User: What is the target, and where does the binder sit?

Expert: It is a DUF861 domain-containing protein from Pseudomonadota. The binder, a nanobody, covers several strands and neighbouring loops, including both ends of the chain.

User: Here are the sequences.

Target: MIAGAPEVQVRNFFTDPSQQFFAGRWSATRGKWRVRYTENELCVMTSGRVTIESVTGERSSFGPGEAFVVPAGFAGTWEVVEDCSKIYAVFEARP

Starting nanobody: EVQLVESGGGLVQAGGSLRLSCVASGITYGLYFMAWYRQPPGNERDWVATIINELPQYADSVKGRFTVSRDNAKNTLYLQMNSLEPEDTATYYCWDLRRNIWGQGTLVTVSS

In silico complex, binder last:
Amino acid sequence: MIAGAPEVQVRNFFTDPSQQFFAGRWSATRGKWRVRYTENELCVMTSGRVTIESVTGERSSFGPGEAFVVPAGFAGTWEVVEDCSKIYAVFEARP
Amino acid sequence: EVQLVESGGGLVQAGGSLRLSCVASGITYGLYFMAWYRQPPGNERDWVATIINELPQYADSVKGRFTVSRDNAKNTLYLQMNSLEPEDTATYYCWDLRRNIWGQGTLVTVSS
Repeated sequence: MIAGAPEVQVRNFFTDPSQQFFAGRWSATRGKWRVRYTENELCVMTSGRVTIESVTGERSSFGPGEAFVVPAGFAGTWEVVEDCSKIYAVFEARP
Repeated sequence: EVQLVESGGGLVQAGGSLRLSCVASGITYGLYFMAWYRQPPGNERDWVATIINELPQYADSVKGRFTVSRDNAKNTLYLQMNSLEPEDTATYYCWDLRRNIWGQGTLVTVSS
């Protein structure tokens, strides 16, 4: 936790039989926190705005209608700048 | 097959502490969407805490006393319970929200 008191809601509406592919909806209120990904995640923003920053300082900001992927191995921060929502699809490879 | 196994329950005096563990057996992967529920004797399951993408949320009745955390390297979800009260007596369950898998539960009894 870096800033704020973000509240998150999730509704996962699909898990494939191998339990490696997941899809659903996610929403959050404003805040900023550290993340470390072991999975690939496609995010499609449906409202609000987020800023994603890597540990090496690369920053990107996304708003409604924009899509992006956070790849496995990513480390950095998520910041919800405006209360937001997204549709997600996730793939987690097995070792 | 994926299974969740809770442990760490037991008998404790009011004001005491316990740490519960929930281990995902047979696999190595992230536990990103996880929750703790509890079922008091003779009652329905009540939400206790959720951790989603490293962000915890708590029921009002446990806020400030309980802490949920996760060690993905060990495939383990934890619930640190402090300042326990008799009303915390329940069977505690972990739940994987993505996979819709529940553990078998661990009993916590808080004596006055």

How should I read the comparisons?

Expert: Every structure and effect is computed from a model rather than measured. Each design is compared with the incumbent, the best so far. Numbering is sequential along each chain, not an antibody scheme, and residues are the binder's unless marked as the target's.

User: Y32 in CDR1 hydrogen-bonds to target T38 and rests against target T38 and E39. In the model, does Y32I tighten or loosen the complex?

Expert: Neither; the modelled complex is about as tight, so the incumbent stays. Isoleucine only grazes those residues, while Y29 gains a backbone hydrogen bond to target E92. Tyrosine's bonds appear dispensable.

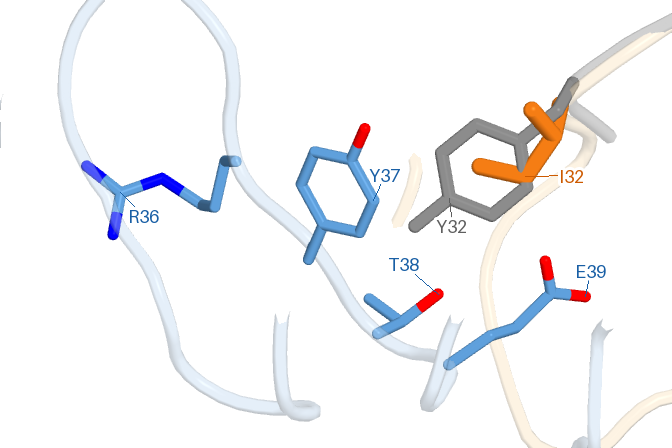
Y32I beside target R36, Y37, T38 and E39, with the old side chain gray, the new one orange and target residues blue. In every panel, a dashed line is a polar contact in that particular model; a bond that most other predictions lack is treated as absent in the text.

User: G30 in CDR1 makes a backbone hydrogen bond to target E92. R98 in CDR3 makes backbone bonds to target N12 and T15, contacts target N12 and F22, and salt-bridges to target E39. Should I expect G30A/R98K to boost binding?

Expert: No, expect a steep decline. The model finds no reliable pose, and this pair alone cannot assign blame.

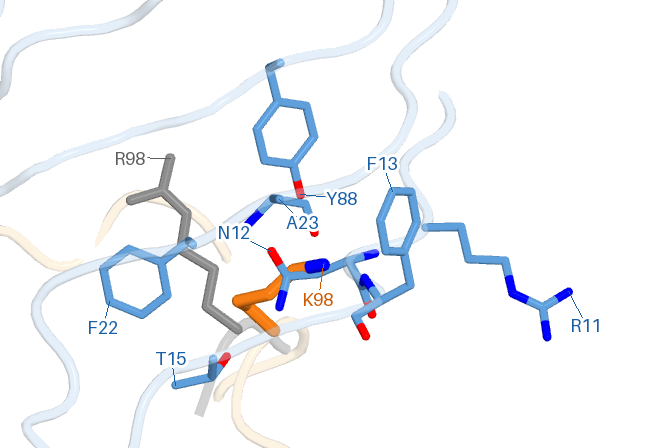
R98K laid onto the earlier pose, near target N12, T15, F22 and Y88.

User: With those same R98 contacts at stake, does R98Q retain less affinity than the incumbent?

Expert: Yes, it is predicted to retain far less, and its placement is uncertain. Glutamine is shorter and neutral, so it may lose both packing and the salt bridge.

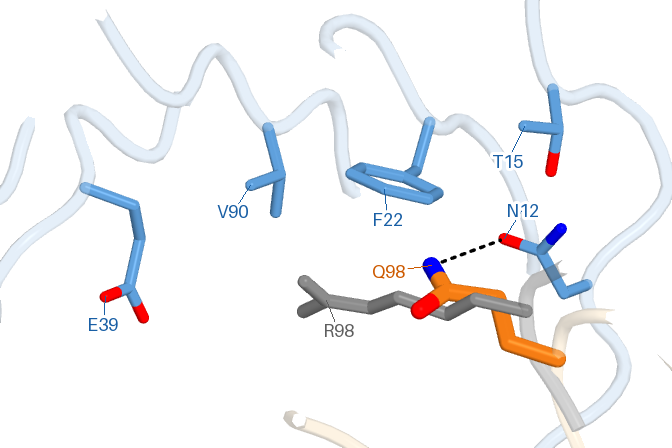
R98Q near target N12, T15, F22, E39 and V90.

User: F33 in CDR1 touches target V10, and L55 in CDR2 touches target M1, P6, V8 and W33. What does F33M/L55M do to affinity?

Expert: It reduces predicted affinity and leaves no dependable pose. Flexible methionines may fit these hydrophobic surfaces less snugly, though either substitution could be responsible.

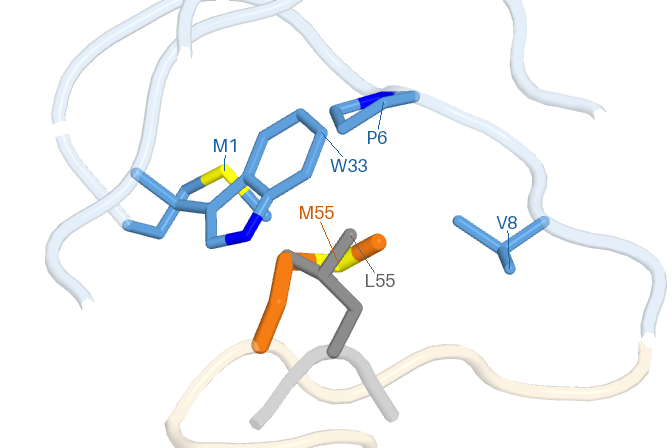
L55M among target M1, P6, V8 and W33.

User: Q57 in CDR2 lies against target V8 and hydrogen-bonds to its backbone. Would Q57S be a gain or a loss?

Expert: A large predicted loss, with no settled binding arrangement. Serine is probably too short to reach that backbone.

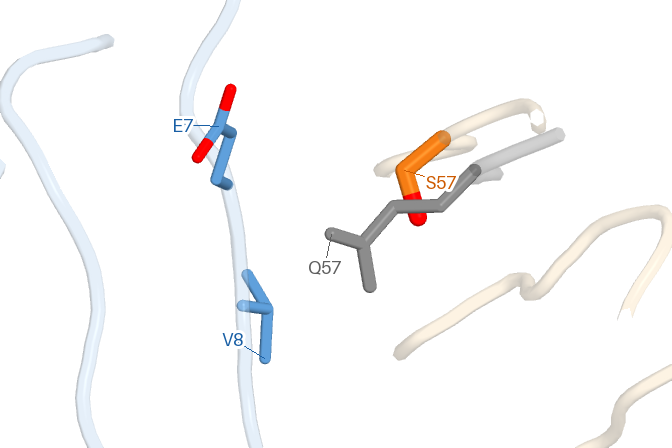
Q57S beside target E7 and V8.

User: Back at Y32, which contacts target T38 and E39, does Y32K tighten or loosen the complex?

Expert: Neither; the prediction is about unchanged, and the incumbent stands. Lysine hydrogen-bonds to the backbone of target R36 and leans on target E39. This position seems to tolerate varied chemistry.

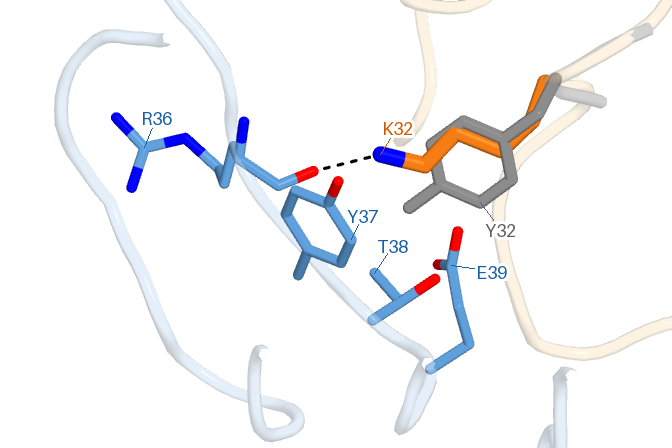
Y32K beside target R36, Y37, T38 and E39.

User: R98 pairs with target E39 and lies against target N12 and F22. Should I expect R98K alone to boost binding?

Expert: No, expect a sharp decline, without a trustworthy pose. This substitution is damaging even without G30A. Charge is preserved, so arginine's broad, flat end probably matters.

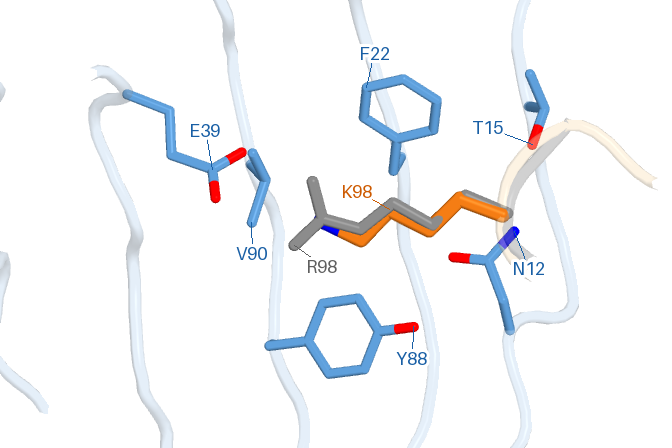
R98K laid onto the earlier pose, near target N12, F22, E39, Y88 and V90.

User: T28 in CDR1 just brushes target P95. Does T28I retain less affinity than the incumbent?

Expert: No, it is predicted to hold more and becomes the incumbent. Isoleucine makes no lasting target contact. In CDR2, E54 gains packing against target W33 and V35, while N53 loses a backbone bond to target W33. The contacts leave the benefit unexplained.

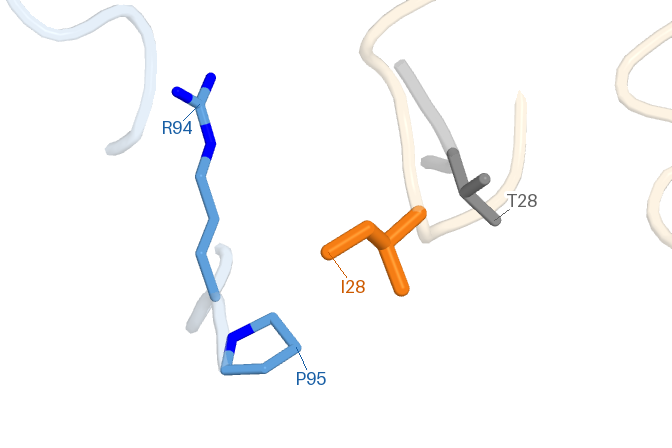
T28I near target R94 and P95.

User: Y32 now hydrogen-bonds to target R36 and T38 and touches target E39, while F33 contacts target V10 and Y88. What does Y32Q/F33Y do to affinity?

Expert: It raises predicted affinity, and both substitutions carry forward. Q32 still bonds to target R36 and T38, and Y33 lies against target V10 and W26. N53 trades its bond to target W26 for one to the target R36 backbone. The loops may fit better together, but neither substitution can be credited alone.

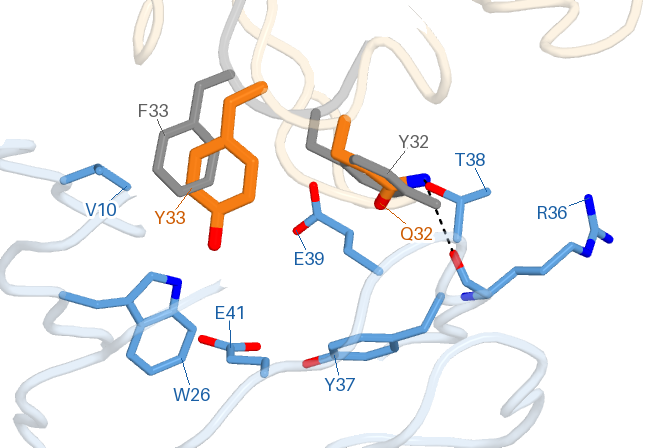
Y32Q/F33Y with target V10, W26, R36, T38 and E39.

User: R98 retains its backbone bonds and the salt bridge to target E39, and contacts target N12, F22 and Y88. Would R98Y be a gain or a loss?

Expert: A predicted gain, giving a new incumbent. Tyrosine keeps the backbone bonds and packing and also reaches target V90. Q32 gains a hydrogen bond to target E39, and Y33 one to target W26, although CDR2 sheds some packing. A ring seems to suit this largely hydrophobic patch well enough to outweigh the lost salt bridge.

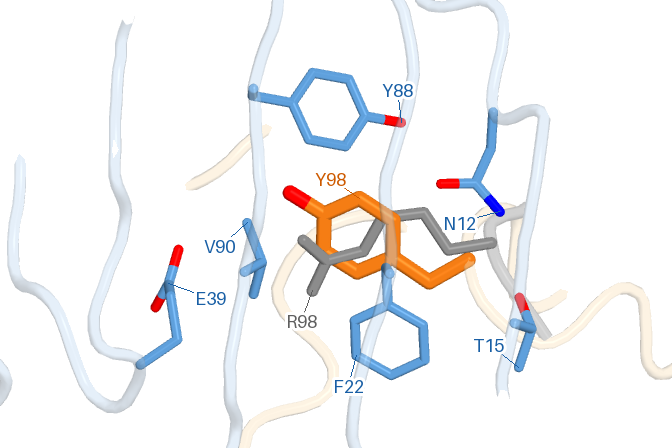
R98Y among target N12, F22, E39, Y88 and V90.

User: R99 in CDR3 hydrogen-bonds to the backbone of target Q19 and rests on target Q19 and F22. Does R99Y tighten or loosen the complex?

Expert: It greatly loosens the modelled complex, and no convincing pose emerges. A rigid ring probably cannot reproduce arginine's reach and hydrogen bonding.

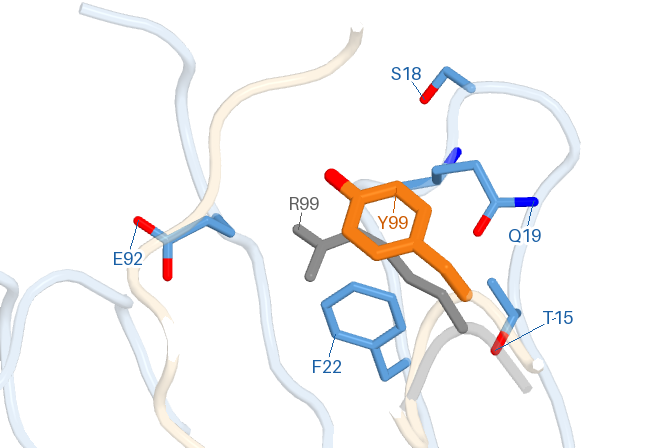
R99Y laid onto the earlier pose, near target Q19, F22 and E92.

User: N100 in CDR3 has no consistent target contact. Should I expect N100Q to boost binding?

Expert: Yes, the model suggests a boost, and this becomes the incumbent. Glutamine hydrogen-bonds to the backbone of target N12, and Q32 gains packing against target T38. The extra methylene probably brings the amide within reach.

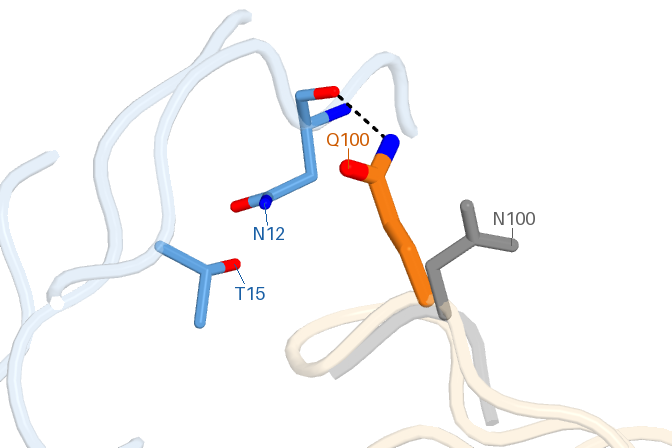
N100Q near target N12 and T15.

User: Y98 makes backbone bonds to target N12 and T15 and sits against target F22, Y88 and V90. Does Y98N retain less affinity than the incumbent?

Expert: Yes, far less in the prediction, with the pose unresolved. Small, polar asparagine presumably leaves that patch uncovered.

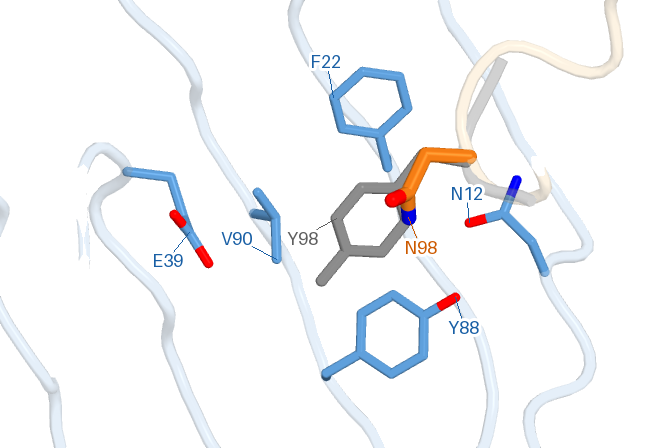
Y98N near target N12, F22, Y88 and V90.

User: What does the reversion Y98R, removing the ring from that patch, do to affinity?

Expert: It reduces predicted affinity. Arginine restores the salt bridge to target E39, and R99 pairs with target E92, but contact with target Y88 disappears, as does the Q32 bond to target E39. Aromatic packing appears more valuable here than added charge pairs.

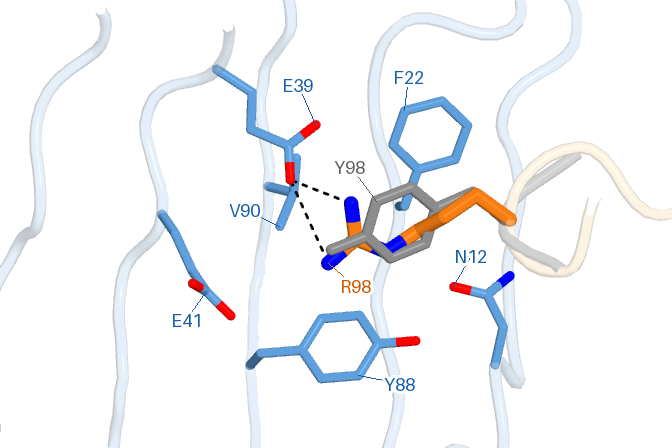
Y98R among target F22, E39, Y88 and V90.

User: Would Y98F, at the same spot against target F22, Y88 and V90, be a gain or a loss?

Expert: Neither one; predicted binding is similar, and Y98 stays. Phenylalanine makes the same contacts, suggesting that the ring matters and the hydroxyl adds little.

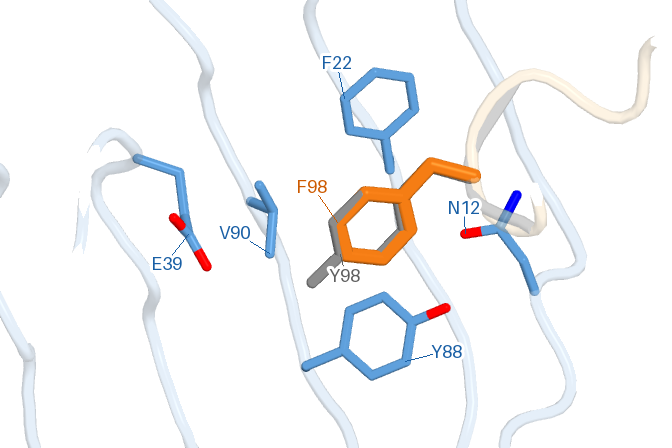
Y98F among target F22, Y88 and V90.

User: Does Y98K, replacing the ring against those three target residues, tighten or loosen the complex?

Expert: It loosens the modelled complex greatly. Lysine keeps the backbone bonds and salt-bridges to target E39, but misses target Y88 and V90, and Y33 loses its bond to target W26. A slender chain apparently covers too little surface.

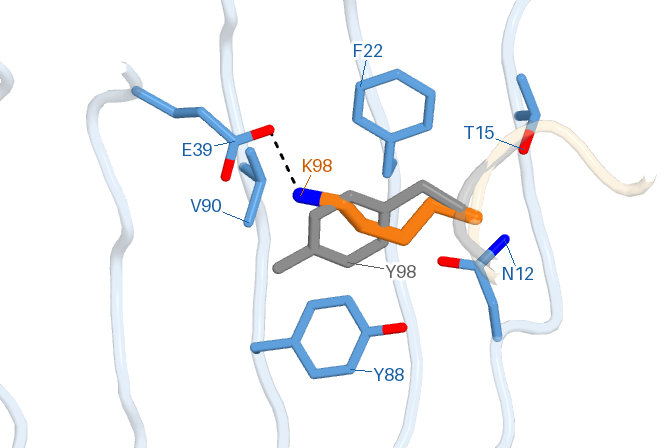
Y98K near target N12, F22, E39, Y88 and V90.

User: R99 bonds to the target Q19 backbone and also touches target F22. Should I expect R99T to boost binding?

Expert: No, expect a large decline. Threonine only rests against target Q19, and CDR1 loses packing with target T38, R94 and P95. It is probably too short to replace arginine's contacts.

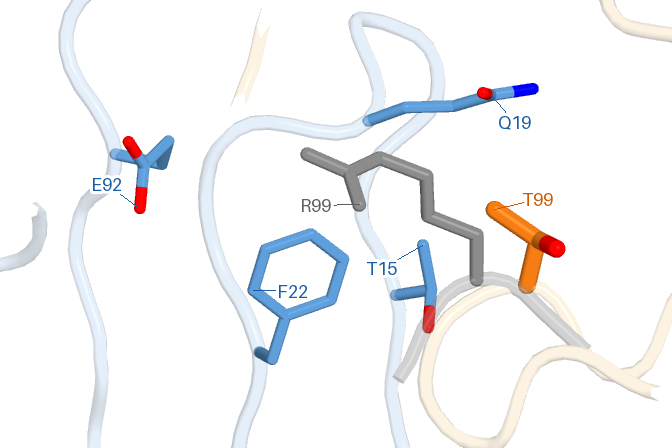
R99T near target T15, Q19, F22 and E92.

User: I27 in CDR1 contacts target R94, and L55 contacts target M1, P6 and W33. Does I27L/L55I retain less affinity than the incumbent?

Expert: Yes, it is predicted to retain much less. L27 only skims target R94 and P95, while I55 keeps leucine's contacts and adds target V8. Q32 loses its bonds to target R36 and E39 but gains one to target T38. Altered branching may shift the loops, though the two effects cannot be separated.

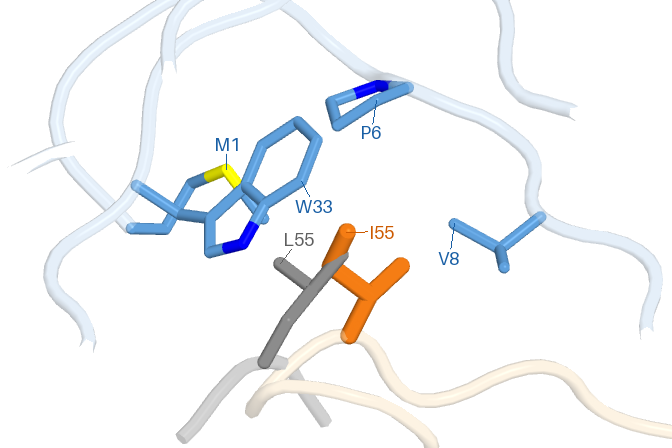
L55I among target M1, P6, V8 and W33.

User: Which design is best overall?

Expert: T28I/Y32Q/F33Y/R98Y/N100Q, which is predicted to bind far better than the start and has a confidently modelled interface.

Its sequence: EVQLVESGGGLVQAGGSLRLSCVASGIIYGLQYMAWYRQPPGNERDWVATIINELPQYADSVKGRFTVSRDNAKNTLYLQMNSLEPEDTATYYCWDLYRQIWGQGTLVTVSS

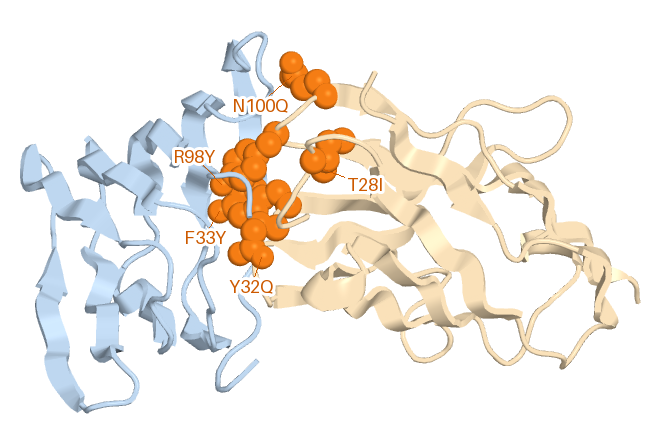
The final complex, with the target pale blue, the binder pale orange and side chains that differ from the start as orange spheres.

User: What does this target want from a binder?

Expert: The predictions favor tyrosine or phenylalanine at binder position 98, covering target F22, Y88 and V90 while its backbone bonds to target N12 and T15. They favor long hydrogen-bonding side chains that reach the target backbone: Q57 to target V8, R99 to target Q19 and Q100 to target N12.

Binder position 32 is tolerant, though Q32 with Y33 is favored as a pair, engaging target R36, E39, V10 and W26. I28 helps without an evident contact. I27 and L55 supply hydrophobic packing and are worth keeping, although they are only ever changed alongside another residue.

The predictions argue against lysine or small amides at 98, serine at 57, and tyrosine or threonine at 99. They also discourage trading the ring at 98 for a salt bridge to target E39.